Engineer: The target is a heme-binding protein from Alphaproteobacteria: MTLDEKPTILSLERAETMIAAGFRKGGELGLKPLSIAVLDAGGHLLAFGRQDGSSIMRPQIAIAKASGALGLGVSSRTIGEMAGERPSFIAALHRLSPQGLLPAAGGLLVADSEGRLLGAIGVTGDTSDNDELCALAGVAEAGFTTPG

The starting minibinder is: GGRLEELFDALVELLDQAQAVAERAAIGPTDEHKREIDRLRDQFYAALKEYRAYAREHVEDEMEREDALMLGNVAERLFKRAYDDVKH

Co-folded model of the target and the binder:
Amino acid sequence: MTLDEKPTILSLERAETMIAAGFRKGGELGLKPLSIAVLDAGGHLLAFGRQDGSSIMRPQIAIAKASGALGLGVSSRTIGEMAGERPSFIAALHRLSPQGLLPAAGGLLVADSEGRLLGAIGVTGDTSDNDELCALAGVAEAGFTTPG
Amino acid sequence: GGRLEELFDALVELLDQAQAVAERAAIGPTDEHKREIDRLRDQFYAALKEYRAYAREHVEDEMEREDALMLGNVAERLFKRAYDDVKH
């Protein structure tokens, strides 16, 4: 089945494409085993993949990065910057976030070509910078964009 | 403490209640669940309006005010998710 170059929905097929591309990027960079979660716009888990050897806590971390990004409307890198500058603000955000909030890079919003928010991706397993590179590769391969 | 914190606490409580309704409705929303989430929507948006008005009018520090307004936006986004889960 041929994927549309400019998708307007976040289907399971597109989410699986994102996860596969993220894992492929991790392999190219020689990273430790990754876990990748994709959430829909409602914040519900749409797809998840865990490479062999990824720790038992990695699913929760991947979901928290994506969920926090959806909640705040910005990347988890930006959330991490906020946490370093404004810890009381982040503490208040934890009270609002039922799936957790993880203020470290690797979580990205997923939007269509017109900027409409479709969901989020979260990657964990290596350094936060490398996690984010894998998330970016996933978003791009599936034909989506990432605001913020 | 203070008034801003009290208003924020009210948002958190109403959000918790809305999420609990959505969890109970996960196996199939009933008419009672839909009436319940509608009551919570009215209460939540009344509380949010008061919270936003207070933040805009009484929080003098620009960064603190912007943080407060962003927290309101996040609460609203999460409430809408719970509401939509019940209503589809």
């Amino acid at each position: 089945m041929t994927l549309d170059e400019k998708p307007t929905i976040l289907s399971l097929e597109r989410a699986e494409t994102m996860i596969a591309a993220g894992f492929r990027k991790g392999g190219e960079l020689g990273l430790k085993p990754l876990s990748i979660a994709v959430l829909d716009a409602g914040g519900h888990l749409l797809a998840f993949g865990r490479q062999d050897g990824s720790s038992i806590m990695r699913p929760q971390i991947a979901i928290a990065k994506a969920s926090g990004a959806l909640g705040l409307g910005v990347s988890s890198r930006t959330i991490g910057e906020m946490a370093g500058e404004r810890p009381s603000f982040i503490a208040a955000l934890h009270r609002l976030s039922p799936q957790g909030l993880l203020p470290a890079a690797g979580g990205l919003l997923v939007a269509d070509s017109e900027g409409r928010l479709l969901g989020a991706i979260g990657v964990t397993g290596d350094t936060s910078d490398n996690d984010e590179l894998c998330a970016l590769a996933g978003v791009a391969e599936a034909g989506f964009t990432t605001p913020g | 403490g203070g008034r801003l914190e009290e208003l924020f606490d009210a948002l958190v409580e109403l959000l918790d209640q809305a999420q609990a309704v959505a969890e109970r409705a996960a196996i199939g929303p009933t008419d009672e669940h839909k009436r319940e989430i509608d009551r919570l929507r009215d209460q939540f948006y009344a509380a949010l309006k008061e919270y936003r008005a207070y933040a805009r009018e009484h929080v003098e520090d620009e960064m603190e005010r912007e943080d407060a307004l962003m927290l309101g936006n996040v609460a609203e986004r999460l409430f809408k998710r719970a509401y939509d889960d019940v209503k589809h």

Analyst: All structures and binding outcomes here are computed predictions, with nothing measured in an assay.

Engineer: What does D67L+L78I do to the binder?

Analyst: It ranks lower, and the starting design remains the template. Binder Asp67 forms a salt bridge with target Arg86 and lies against Phe89, while binder Leu78 meets target Leu96. The mutant has no reliable predicted placement, so its contacts cannot tell us which mutation is responsible.

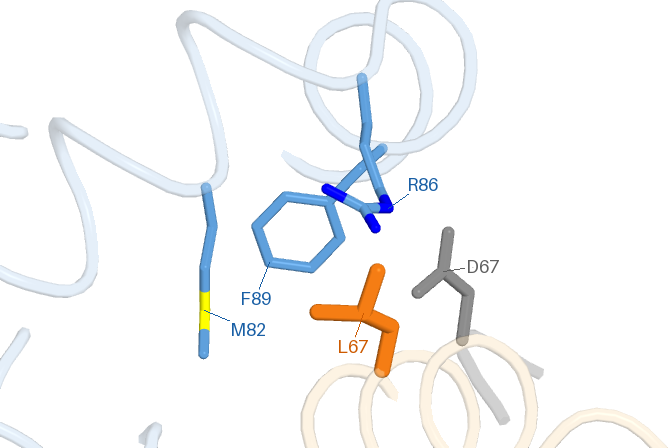
D67L beside target Met82, Arg86 and Phe89, with the old side chain gray, the new one orange and target residues blue. Only one of the repeated predictions is pictured each time, with dashes for its possible hydrogen bonds; the text goes by what most predictions agree on, which may be fewer bonds.

Engineer: What about F8H, in the first helix?

Analyst: Predicted affinity falls, and the complex is again uncertain. Binder Phe8 rests against target Ala92, Arg95 and Leu96. The more polar histidine probably suits that largely greasy surface less well.

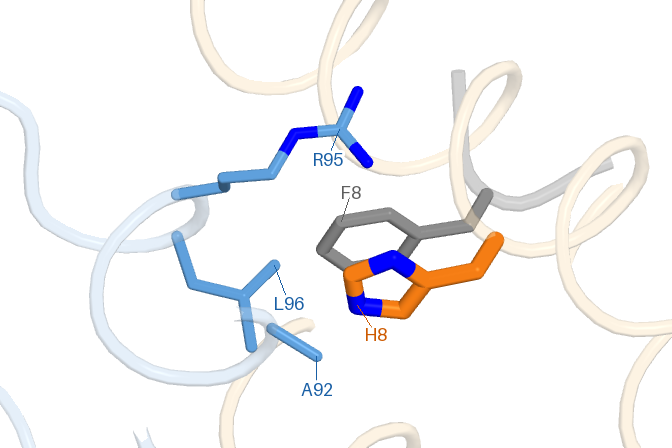
F8H with target Ala92, Arg95 and Leu96.

Engineer: And Q19R, further along that helix?

Analyst: It is predicted to boost binding and becomes the template. Binder Gln19 only grazes target Pro98. Arginine lies against that proline and hydrogen-bonds to the backbone of target Leu96, so its longer reach seems useful.

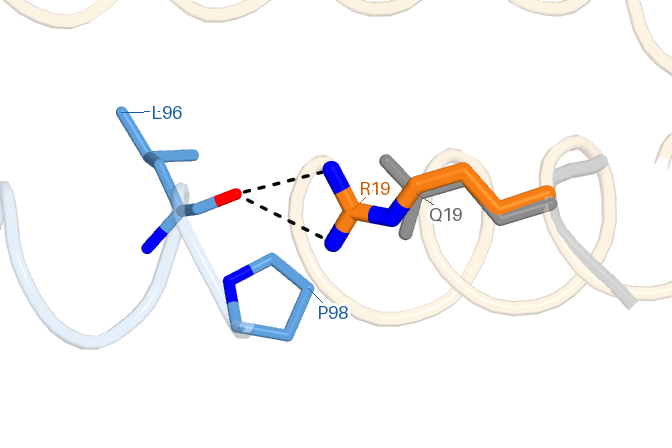
Q19R near target Leu96 and Pro98.

Engineer: How does D67G+L78W fare in the third helix?

Analyst: It ranks higher, and both mutations carry forward. Glycine gives up the salt bridge to target Arg86, but tryptophan trades the leucine's contact with target Leu96 for a broad patch across Gly43, Leu70, Gly71 and Pro98. Binder Arg81 also gains hydrogen bonds to target Gly43 and His44. The large ring is a plausible cause, though this step doesn't isolate it.

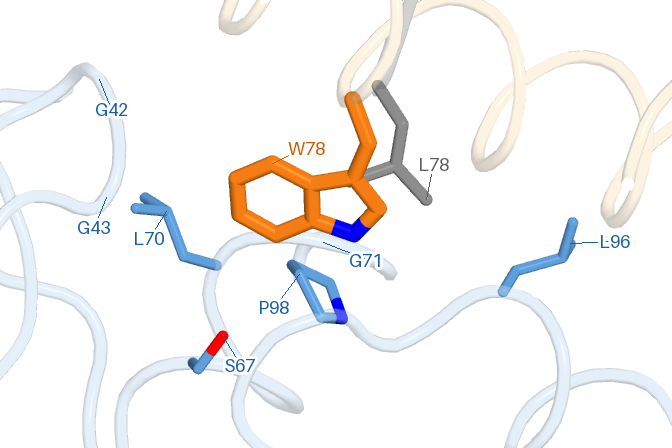
L78W among target Gly43, Leu70, Gly71, Leu96 and Pro98.

Engineer: What happens with V74A?

Analyst: Predicted affinity falls sharply. Binder Val74 nestles among target Gly71, Leu72, Leu93 and Leu96, and alanine retains only Leu72. Removing the methyl branches probably leaves this hydrophobic hollow underfilled.

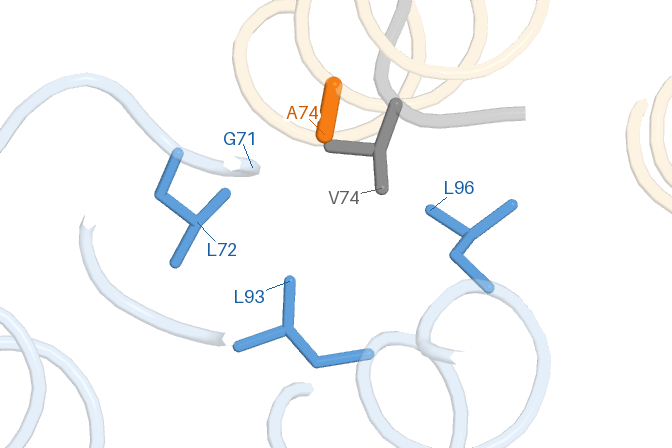
V74A with target Gly71, Leu72, Leu93 and Leu96.

Engineer: And G67L?

Analyst: This is expected to be a stronger binder and is the new template. Leucine settles against target Arg86 and Phe89, which glycine hardly reaches, and it generally favors a helix more too. That casts suspicion on L78I in the first step, although the background differs.

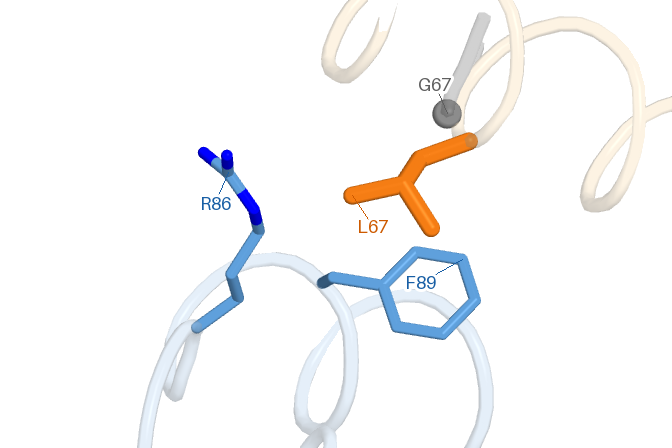
G67L beside target Arg86 and Phe89.

Engineer: What does V74A do with Leu67 in place?

Analyst: It ranks far lower. Alanine only skims the target residues that valine sits firmly against, and binder Leu71 loses target Leu96. The added leucine apparently cannot compensate.

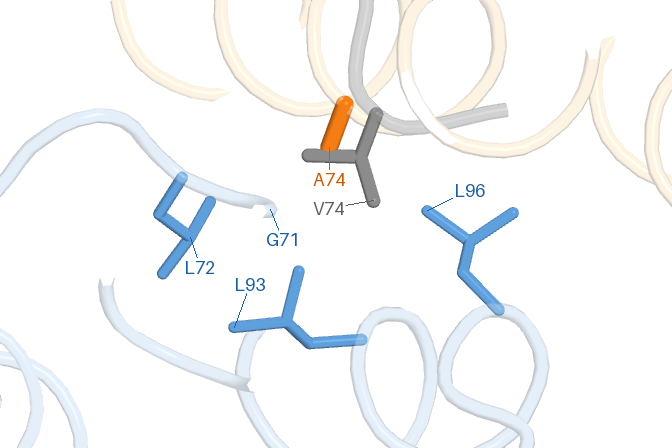
V74A facing target Gly71, Leu72, Leu93 and Leu96.

Engineer: How about M63I+R81D?

Analyst: The pair is predicted to diminish binding. Binder residue 63 only brushes target Arg86 either way. Arg81 hydrogen-bonds to target His44 and the Gly43 backbone, whereas aspartate merely touches Gly42. A short, acidic side chain may suit this loop poorly, but the mutations aren't separated.

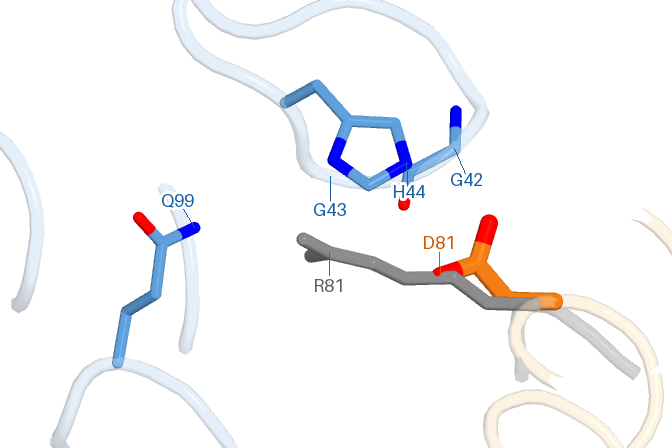
R81D near target Gly42, Gly43 and His44.

Engineer: What if W78L restores the original leucine?

Analyst: The result is expected to be a much weaker binder. Leucine contacts target Leu96 in place of the patch across Gly43, Leu70, Gly71 and Pro98. This isolates the tryptophan's value, which probably comes from laying a flat ring over surface that the glycines leave open.

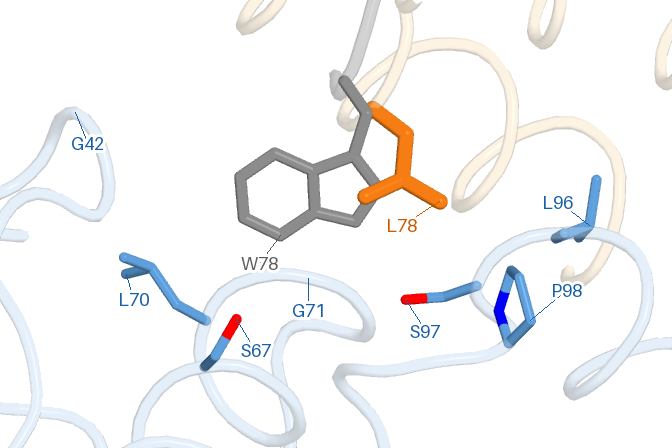
W78L with target Leu70, Gly71, Leu96 and Pro98.

Engineer: And M70V?

Analyst: Predicted affinity rises, so valine joins the template. Binder Met70 touches target Leu72, while valine sits against Met82 and Phe89. Binder Arg77 also exchanges its hydrogen bond to the target Leu70 backbone for bonds to the Gly71 and Leu72 backbone. The compact side chain may let the helix seat better.

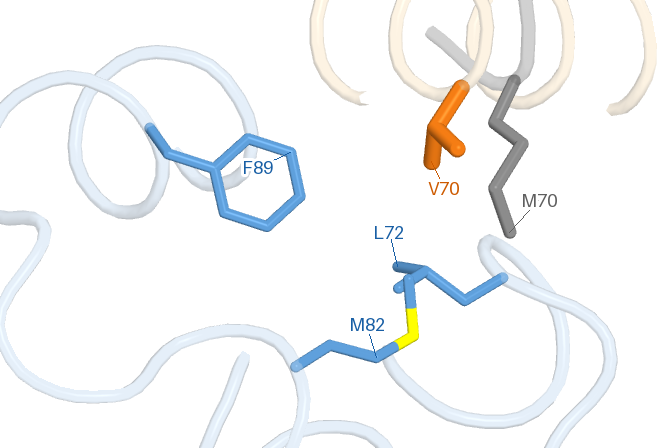
M70V among target Leu72, Met82 and Phe89.

Engineer: How does V74A fare on this template?

Analyst: It ranks lower, though less severely than before. Alanine keeps only target Leu72. Binder Arg77 loses its bond to target Gly71, and Trp78 slips off target Gly43 and Leu70, so the effect seems to spread along the helix.

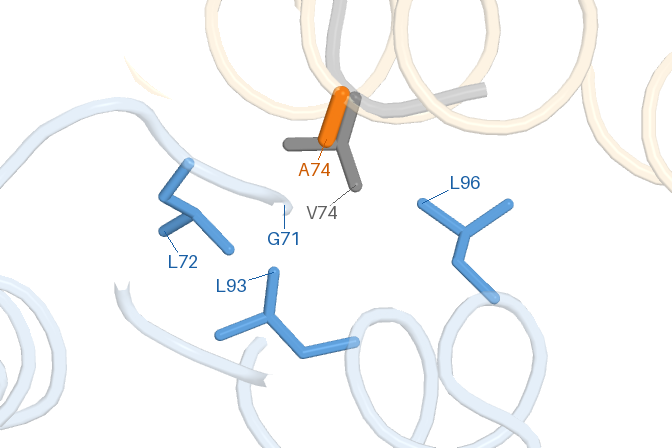
V74A next to target Gly71, Leu72, Leu93 and Leu96.

Engineer: And the combination D42R+V74A?

Analyst: Predicted affinity falls. Binder residue 42, in the second helix, has no lasting target contact as aspartate or arginine. Alanine sheds the same contacts as before, and Trp78 shifts toward target Leu96 and Ser97. The outcome resembles V74A alone.

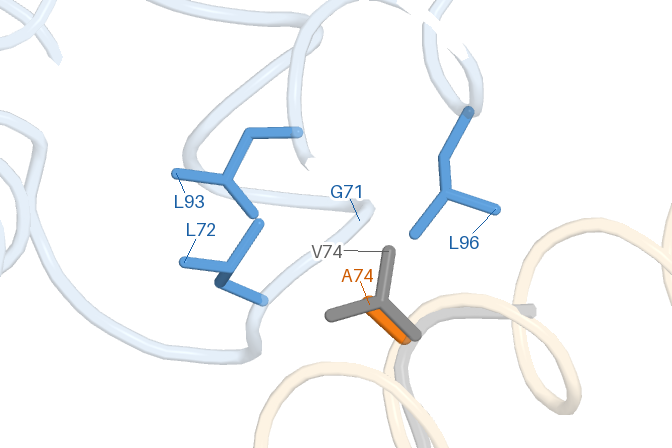
V74A and the surrounding target Gly71, Leu72, Leu93 and Leu96.

Engineer: What does L71F do?

Analyst: It is predicted to diminish binding greatly. Binder Leu71 fits against target Phe89, Ala92 and Leu93. The rigid ring may be too bulky there, but the mutant's placement is too uncertain to show how.

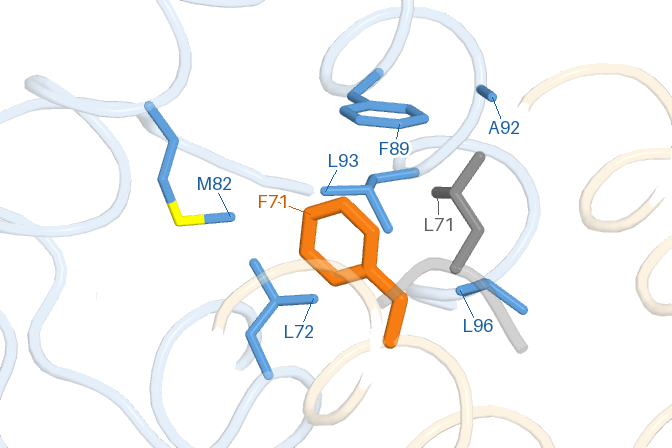
L71F among target Phe89, Ala92, Leu93 and Leu96.

Engineer: What about K34R+V74A+R81M?

Analyst: It ranks higher, and all three enter the template. Binder residue 34 has no stable target contact before or after, and Ala74 again keeps only target Leu72. Met81 preserves the arginine's contacts with target Gly42 and Leu70 without its backbone hydrogen bonds. Trp78 leaves target Gly43 and Leu70 for Leu72, Leu96 and Ser97.

Since V74A alone ranks lower, context evidently matters. An uncharged residue 81 may suit the shifted ring, but no variant isolates it, and the contacts don't fully explain the gain.

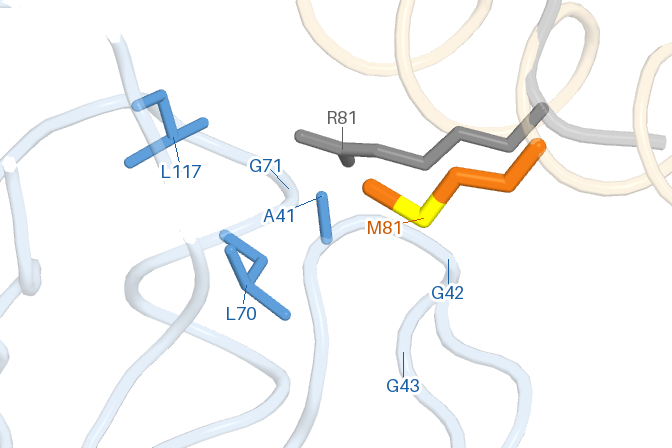
R81M near target Ala41, Gly42, Gly43 and Leu70.

Engineer: How does L71V+M81I compare?

Analyst: Predicted affinity drops steeply. Valine keeps target Phe89 and Ala92 but loses Leu93, and isoleucine keeps target Gly42 but loses Leu70. Both replacements branch close to the backbone and reach less far, so either could be responsible.

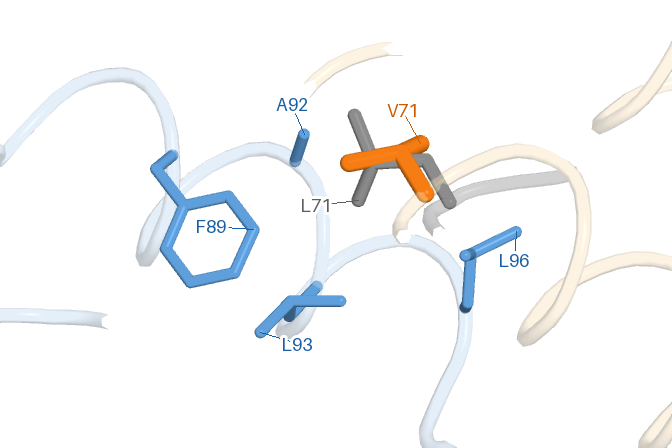
L71V with target Phe89, Ala92, Leu93 and Leu96.

Engineer: And A75V?

Analyst: It ranks far lower. Both side chains touch target Leu96, but binder Trp78 loses target Pro98. Extra bulk may push the helix away, though so small a change in contacts hardly accounts for so large a drop.

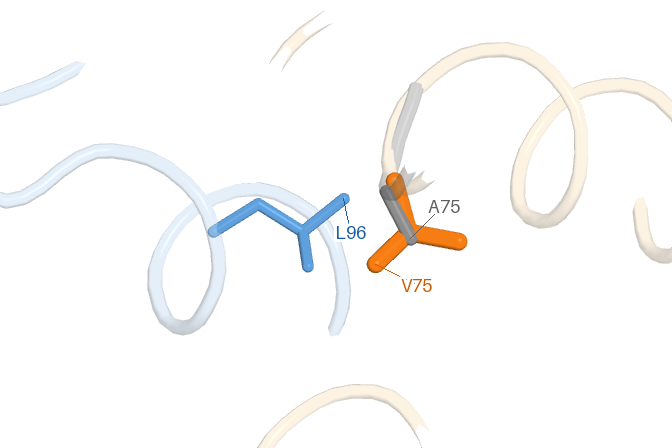
A75V against target Leu96.

Engineer: What comes of V70A+R77K+D85N?

Analyst: This is expected to be a far weaker binder. Ala70 loses the valine's contact with target Phe89. Lys77 still touches target Gly71 and Leu72 but lacks the arginine's hydrogen bonds to their backbone. Asn85 bonds to the target Gly42 backbone instead of His44. Any of these changes could contribute.

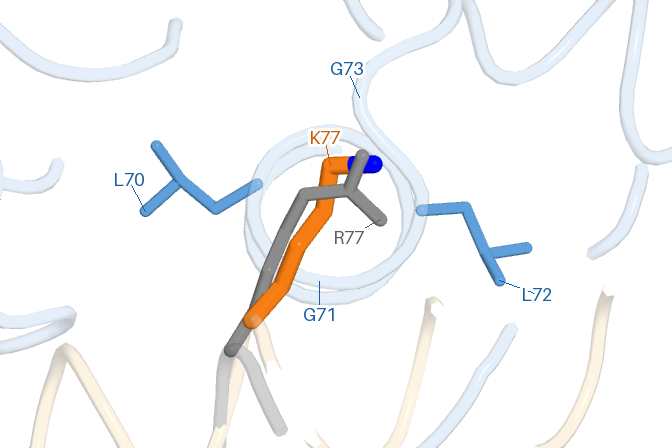
R77K beside target Leu70, Gly71, Leu72 and Gly73.

Engineer: And V70A+W78L+M81H?

Analyst: Predicted affinity falls a long way. Ala70 leaves target Phe89 and only grazes Met82. Leu78 keeps just target Leu96 from the tryptophan's patch, and His81 retains target Gly42 but not Leu70. A new salt bridge from binder Glu64 to target Arg86 doesn't make up the difference. W78L is the likeliest contributor, given its earlier result alone.

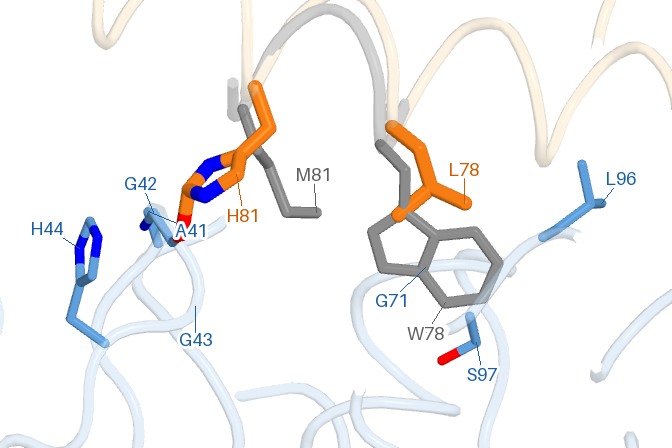
W78L and M81H near target Gly42, Gly43, Gly71, Leu96 and Ser97.

Engineer: Which design is best overall?

Analyst: The template from step 14 ranks far higher than the start, with a confidently predicted interface. It carries Q19R+K34R+D67L+M70V+V74A+L78W+R81M.

Its sequence is: GGRLEELFDALVELLDQARAVAERAAIGPTDEHRREIDRLRDQFYAALKEYRAYAREHVEDEMERELALVLGNAAERWFKMAYDDVKH

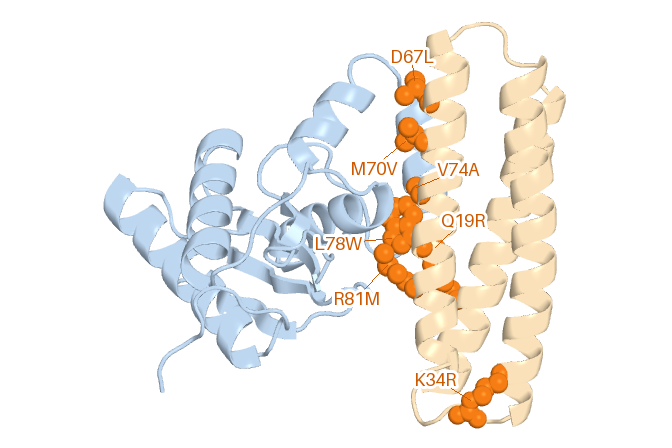
The final complex, with the target pale blue, the binder pale orange and side chains that differ from the start as orange spheres.

Engineer: So what does this target want from a binder?

Analyst: The predictions favor closely fitted hydrophobic side chains on the binder's third helix. Leu67, Val70 and Leu71 cover target Phe89 and its surroundings, a small Ala75 sits against target Leu96, and the broad Trp78 ring spans target Gly71 to Pro98. Position 74 prefers valine in every direct comparison, with alanine advancing only alongside K34R+R81M.

The first helix supports this core with Phe8 against target Ala92, Arg95 and Leu96, and with Arg19 reaching the Leu96 backbone. Binder Asp9 pairs with target Arg95, Arg77 bonds to the target Gly71 and Leu72 backbone, and Asp85 bonds to target His44, though none of these is tested alone. At binder position 81, long side chains, arginine or methionine, feature in the favored designs, while aspartate, isoleucine and histidine appear only in lower-ranking combinations.

The predictions argue most clearly against extra bulk at binder positions 71 and 75, histidine at 8, and shrinking Trp78 to leucine.